The surface covered by the binder is a patch of peptide deformylase from Bacillota, a bacterial enzyme that trims the formyl group from newly made proteins. The patch mixes helix, strand and loop. Its greasy spots are small and scattered, and charged side chains, many of them acidic, lie between them. The binder is a 76-residue minibinder made of two helices joined by a loop. Nothing described here has been made or tested in a laboratory: the structures are computed, and so is every effect on binding.

Target sequence: MAIKIIVKDPDPVLREVCKPVPKITPNIVKLLDDMADTMYDAEGVGLAAPQIGILKRVIVMDCGEEHGGLIELINPEIIELEGEQFGAEGCLSIPGLRGDVKRAARAKVKGLNRDGEEIIVEGTELLARCIQHEVDHLDGILYTDLAETVYRSVDETDEEEA

Starting binder sequence: GRRRRRRRRRREQLEVLAELRARYEENVEITKEKIAALAATMDEDDEDGARIFRKYRLFLAMFQRLIAKANIQMNQ

The two are predicted to dock like this:
Amino acid sequence: MAIKIIVKDPDPVLREVCKPVPKITPNIVKLLDDMADTMYDAEGVGLAAPQIGILKRVIVMDCGEEHGGLIELINPEIIELEGEQFGAEGCLSIPGLRGDVKRAARAKVKGLNRDGEEIIVEGTELLARCIQHEVDHLDGILYTDLAETVYRSVDETDEEEA
Amino acid sequence: GRRRRRRRRRREQLEVLAELRARYEENVEITKEKIAALAATMDEDDEDGARIFRKYRLFLAMFQRLIAKANIQMNQ
């Protein structure tokens, strides 16, 4: 129901290690709603709770219908990584930059849904990248820490041959 | 044309590298402060605190390595 302010690097909250959620309360359910609303408002495909200043192990992702739409995970734990892919990432907390990051091509993550039920999500391509990106946030790791190259997201080709 | 475009791309690359280095330098100082604060308040039997303390030390090492990486790339 609420759009939250997205914290920007180098705000120190982004470098904290988030704590597990011991009990799913109505406040945690509201957190999930607020995170999804904030993610969609910012036109992102993922968001982790520390990006709105909440140091809890909660993530939301929506990489499109082909990847299952909105995915909400409490206490996510990656249980399988396979293969590799290399591609561009951006982050709502690091506006204006992108970086080329090597990730596993397939990721399997388990966590609790809003009803407290354990679910397992398996992703490839964008979803696998997003899973790894969002779980890293919970441990204070940003994609720029891992990227081989980092560059400004705006293509400047129309400044060629001036 | 091509020479000007290459200089522009290199200038932008240096600006991004300098920006990242500055963020990592700030993170080094903040992480040192977090380590000191945790050490001052952490009980000897606080296993969760000890785990976080170790992670902050790993972060410090990581940030220092990333500063060194940026310095190397800026000199290329």

On the target, P10, P12, V17, L97, I141 and V150 offer nonpolar contact. D9, E16, D139, D145 and E159 bring negative charge, while R15 and R152 bring positive charge. In the starting model, the binder's first helix sets V16 against L97, V150 and R152, and L20 against T144 and V150. Its R23 and K34 form salt bridges with the target's D9 and E16. From the second helix, F59 rests on V17, G140 and I141, K55 pairs with D139, and F63 lies against R15. Each design below changes the parent, meaning the best binder so far, and is compared with it.

What happens if the binder's E26, on the first helix, becomes leucine? The replacement is E26L. In the parent, the glutamate lies against the target's P10, so a charged side chain is sitting on a nonpolar one.

Result: The design ranks better than the parent, and E26L is carried forward. L26 still rests on P10. A likely reason is that a nonpolar side chain suits proline better than a charged one does.

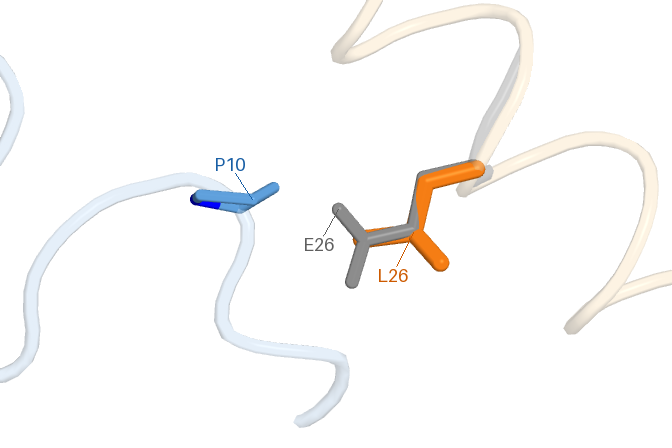
E26L beside the target's P10, with the old side chain in gray, the new one in orange and the target in blue. The close-ups each come from a single predicted structure, whose polar contacts are dashed; the text goes by what most predictions agree on, which may be fewer bonds.

Can three positions change together? This design combines I30F on the first helix with F59L and L66N on the second. In the parent, I30 sits on the target's P12, F59 covers V17, G140 and I141, and L66 leans on D145.

Result: A predicted gain, and all three replacements join the parent. F30 keeps P12, L59 keeps only G140, and N66 now hydrogen-bonds to the backbone of D145. Nearby, Y24 gains packing on D145, N27 on R15 and I52 on V17, while L26 loses P10 and M62 loses I141. Asparagine can form a hydrogen bond that leucine's side chain cannot, but the three changes arrive together, so none can be given the credit.

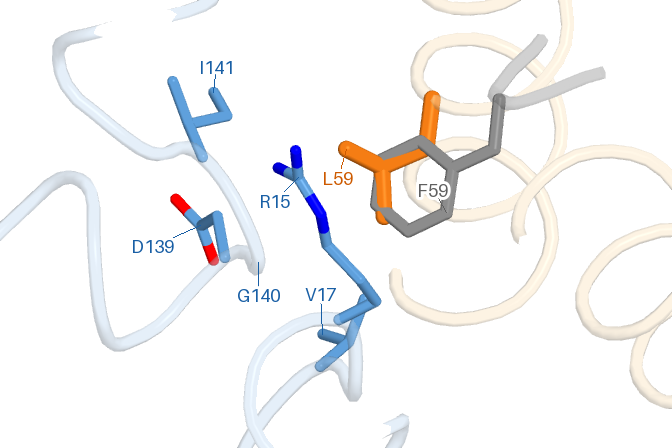
F59L near the target's R15, V17, D139, G140 and I141.

Does the shape of a nonpolar side chain matter at position 52? I52, on the second helix, touches the target's V17, and the replacement is I52L.

Result: Predicted affinity is essentially unchanged, so the parent keeps I52. L52 still meets V17. Y24 gains a hydrogen bond to the backbone of D145, while L59 loses its contact with G140. Isoleucine and leucine are equal in size and both nonpolar, which probably explains the even result.

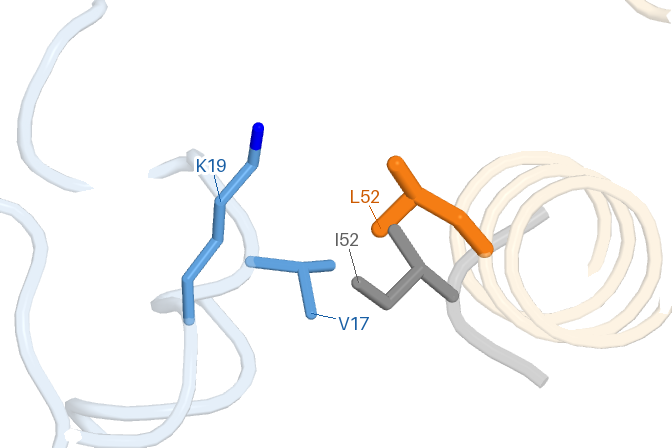
I52L near the target's V17 and K19.

What do R11A, N27S and F53Y do as a set? Of the three parent residues, only N27 has a steady contact, against the target's R15. R11, on the first helix, and F53, on the second, have none.

Result: This design ranks level with the parent, which stays as it is. S27 only grazes R15, and A11 and Y53 remain without partners. F30 now reaches R15, L26 is back on P10, and Y24 hydrogen-bonds to the backbone of D145. These shifts may make up for the weaker contact at position 27, though the set cannot show what each replacement does.

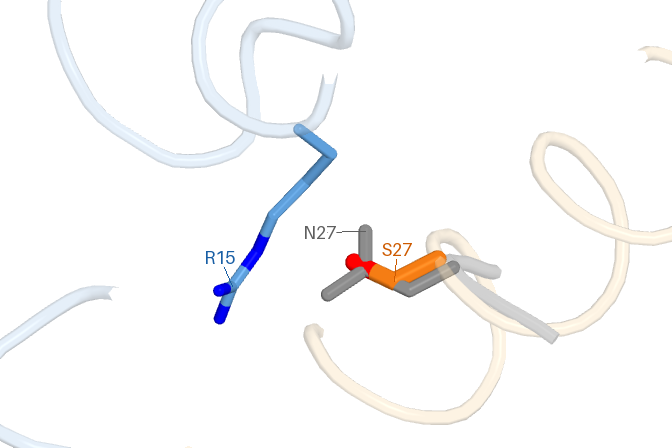
N27S, from the three-replacement design, near the target's R15.

What does N27S do alone? The asparagine it removes rests against the target's R15.

Result: No predicted change, and N27 stays in the parent. The shorter serine has only a slight contact with R15. The same three neighboring contacts appear as before: Y24 to the backbone of D145, L26 on P10 and F30 on R15. Both side chains are small, polar and uncharged, so a mild effect is plausible.

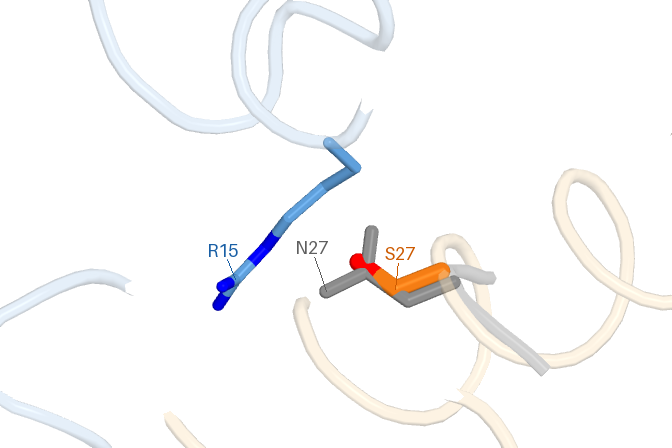
N27S as a single replacement near the target's R15.

And R11A alone? In the parent, R11 carries a positive charge on the first helix but has no steady partner on the target.

Result: The design is computed to be neither favorable nor unfavorable, and R11 stays. A11 touches nothing on the target either. With no contact to lose, an even outcome is what one would expect.

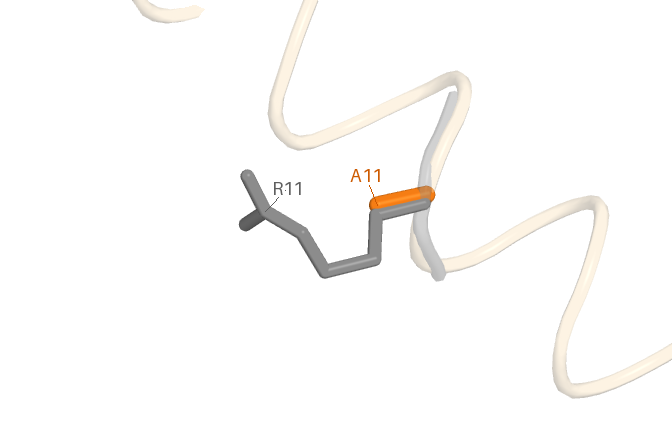
R11A, with no target residue close enough to be drawn.

Would a larger, aromatic side chain help at position 62? M62, on the second helix, packs against the target's D145, and the replacement is M62F.

Result: A predicted loss, so M62 stays in the parent. F62 in fact touches more of the target, reaching I141, D145 and L146. Meanwhile Y24 loses its hydrogen bond to the backbone of T144, and N66 loses its own to the backbone of D145. The bulkier ring may disturb its neighbors, but the contacts do not prove that this is the cause.

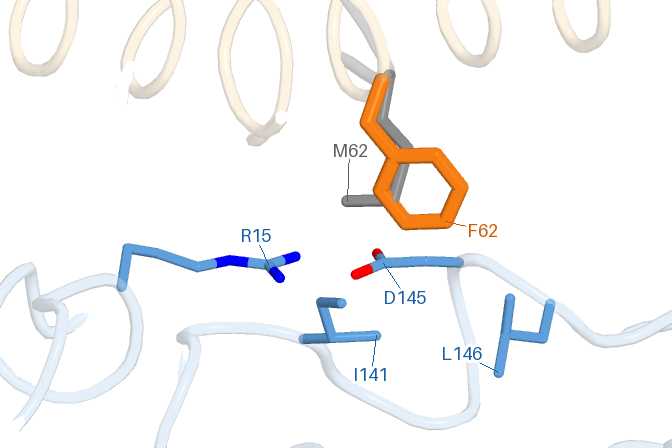
M62F near the target's R15, I141, D145 and L146.

Can a longer polar side chain at position 50 find something to hold? A50, near the start of the second helix, has no steady contact with the target. The replacement is A50Q.

Result: Predicted affinity stays where it was, and A50 is kept. Q50 finds no steady partner. Added length and polarity probably count for little where the target is out of reach.

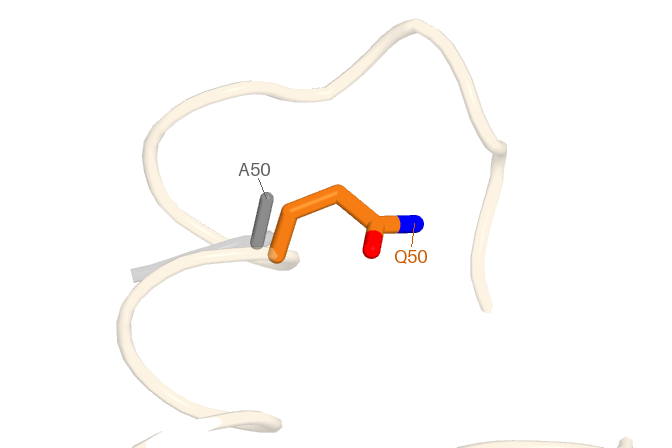
A50Q, with no target residue close enough to be drawn.

What if three neighbors on the first helix all become smaller? The replacements are N27S, V28A and T31A. N27 rests on the target's R15, while V28 and T31 have no steady contact.

Result: The design ranks about even with the parent, which is unchanged. Here S27 hydrogen-bonds to R15, and A28 and A31 touch nothing. L26 returns to P10, F30 reaches R15, and Y24 gains its bond to the backbone of D145. Serine's polar group offers a plausible partner for the charged arginine, but this set does not separate the three effects.

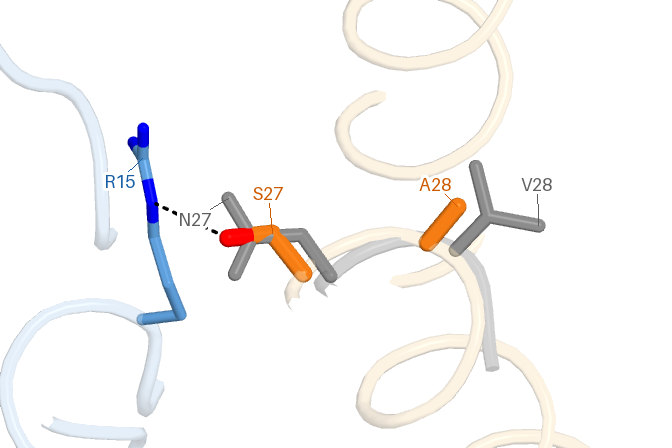
N27S and V28A near the target's R15.

Is the positive charge at position 55 needed? K55, on the second helix, forms a salt bridge with the target's D139 and packs on D139 and V17, but it also lies close to the like-charged R57. The replacement is K55L.

Result: No clear predicted gain or loss, so K55 stays. L55 keeps V17 and gives up the salt bridge. Y24 gains a bond to the backbone of D145 and L26 meets P10, while I52 loses V17, L59 loses G140 and N66 loses its hydrogen bond. Removing the lysine ends one attraction and one repulsion, and these may roughly cancel.

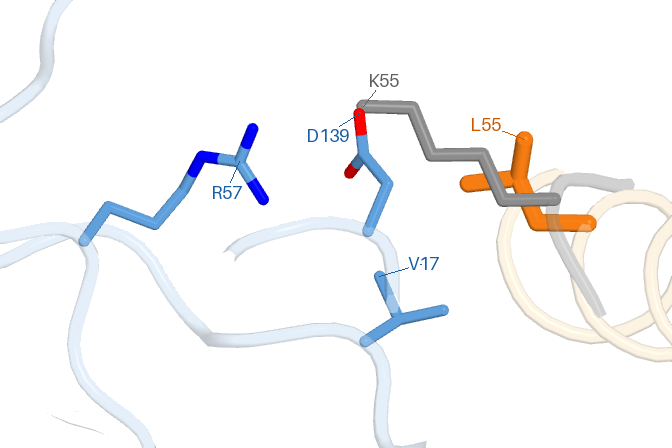
K55L near the target's V17, R57 and D139.

Can tryptophan stand in for tyrosine at position 24? Y24, on the first helix, hydrogen-bonds to D145 and to the backbone of T144, and also packs on D145. The replacement is Y24W.

Result: The design ranks on a par with the parent, and Y24 is kept. W24 holds its hydrogen bond to D145 but not the one to T144. M62 gains I141, whereas E15 loses its salt bridge with R152 and K69 its bond to the backbone of A147. Tryptophan is also aromatic and able to hydrogen-bond, which may be why the swap is tolerated.

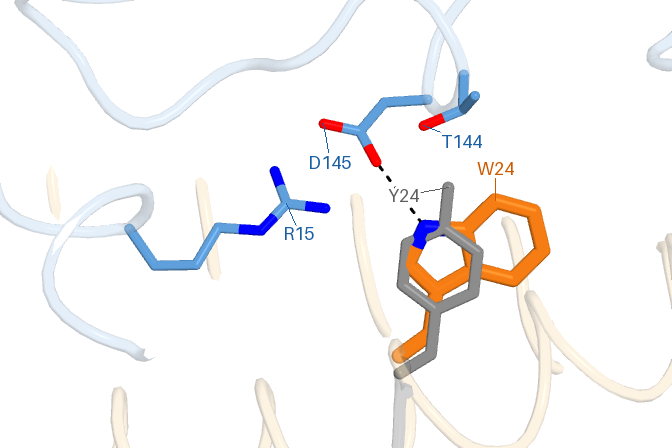
Y24W near the target's R15, T144 and D145.

Does position 30 need an aromatic ring? F30, on the first helix, sits on the target's P12, and F30L replaces the ring with a smaller nonpolar side chain.

Result: Predicted affinity barely moves, and F30 stays. L30 also sits on P12. M62 gains I141, while N27 loses R15. Contact with a proline probably asks for a nonpolar side chain more than for a ring.

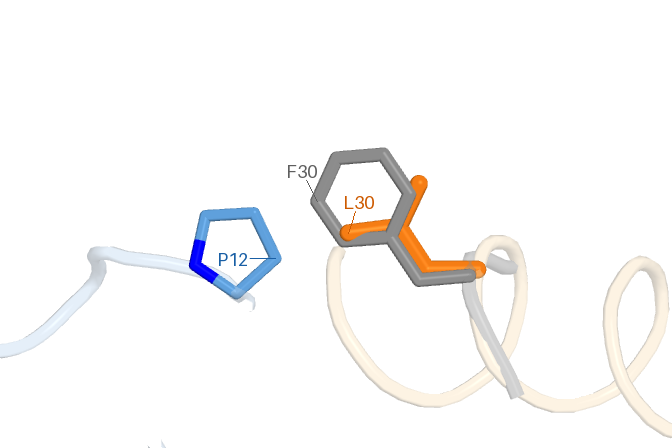
F30L beside the target's P12.

What does a negative charge do at position 59? L59, on the second helix, packs on the target's G140, and the replacement is L59E.

Result: The design is computed to be unfavorable, so L59 stays. E59 has only slight contact with R15 and V17. Y24 gains a bond to the backbone of D145, but R23 no longer packs on D9, N27 leaves R15 and I52 leaves V17. A charged side chain is probably a poor substitute for a nonpolar one here, even with an arginine nearby.

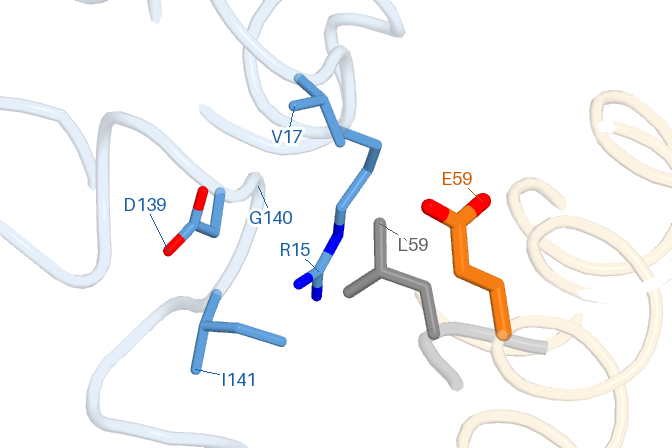
L59E near the target's R15, V17, D139, G140 and I141.

What about a charge near the end of the second helix? Q73 has only a slight contact with the target's E148, and Q73E would set an acid near an acid.

Result: Again the ranking is even, and Q73 stays. E73 has no steady contact. Like charges repel, but the original contact was so slight that little seems to depend on it.

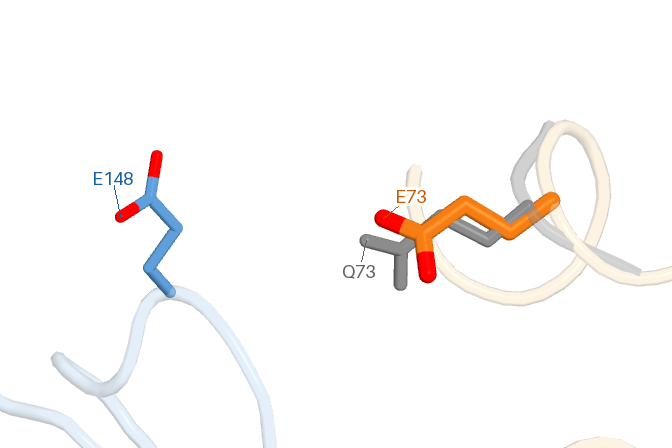
Q73E near the target's E148.

Do R5S and E44D alter the picture when Y24W comes with them? R5, on the first helix, and E44, in the loop, have no steady contacts. Y24 bonds to D145 and to the backbone of T144, and packs on D145.

Result: No predicted advantage or penalty, and the parent is unchanged. W24 keeps its bond to D145, while S5 and D44 touch nothing. As with Y24W alone, M62 gains I141, E15 loses R152 and K69 loses A147. The two added replacements lie away from the target, so their silence is unsurprising.

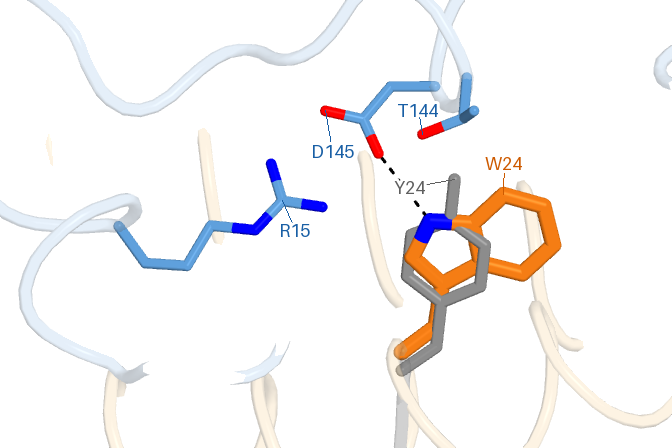
Y24W, from the design with R5S and E44D, near the target's R15, T144 and D145.

Will a flexible nonpolar side chain serve at position 30? F30 rests on the target's P12, and the replacement is F30M.

Result: The design ranks alongside the parent, so F30 remains. M30 keeps P12, and M62 gains I141. Methionine, like phenylalanine, is nonpolar, which fits the even outcome.

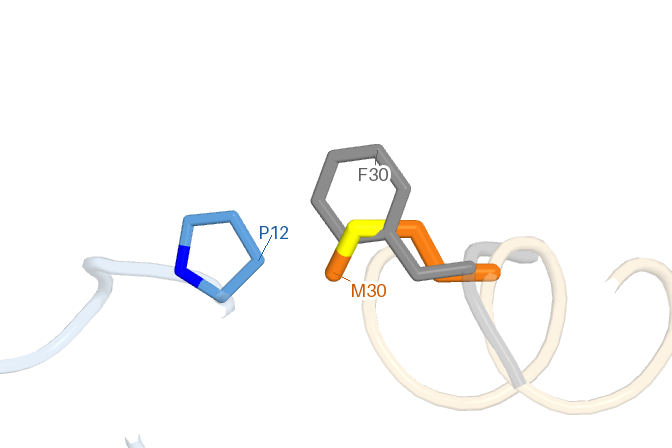
F30M beside the target's P12.

With every design now told, the overall best is the parent that carries E26L, I30F, F59L and L66N. It ranks better than the starting binder, and its modelled interface is a confident one.

Best binder sequence: GRRRRRRRRRREQLEVLAELRARYELNVEFTKEKIAALAATMDEDDEDGARIFRKYRLLLAMFQRNIAKANIQMNQ

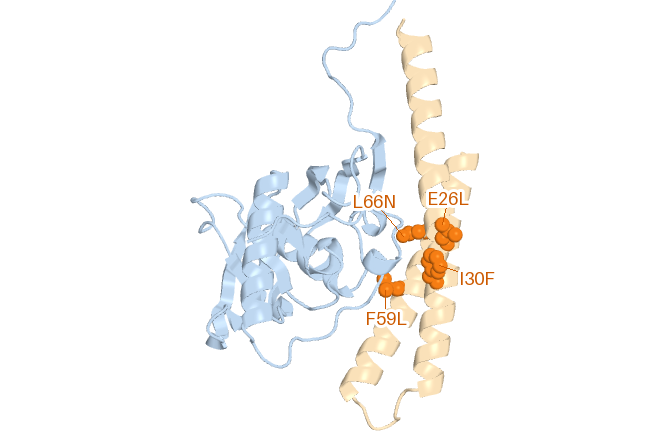
The whole complex, with the target in pale blue, the binder in pale orange and the side chains that differ from the start as orange spheres.

What does this target want from a binder? On the first helix, the predictions favor nonpolar side chains facing the prolines. Leucine ranks better than glutamate at position 26, near P10, and phenylalanine, leucine and methionine rank alike at 30, on P12. Position 24 accepts tyrosine or tryptophan, both of which hydrogen-bond to D145. On the second helix, position 59 favors leucine over glutamate, and 62 favors methionine over phenylalanine. Position 52 takes either isoleucine or leucine against V17. Asparagine at 66 can bond to the backbone of D145, but its value is uncertain because it came in with two other changes.

Other contacts were never varied, so their importance is only inferred: V16 and L20 on the nonpolar strand residues, and R23 and K34 paired with the acids D9 and E16. Charge pairing is not always decisive, since K55 can become leucine at no predicted cost. The things to avoid are an acid at 59 and a bulky ring at 62. More contact is not a goal in itself, as M62F shows, and changes at positions that do not touch the target make no predicted difference here.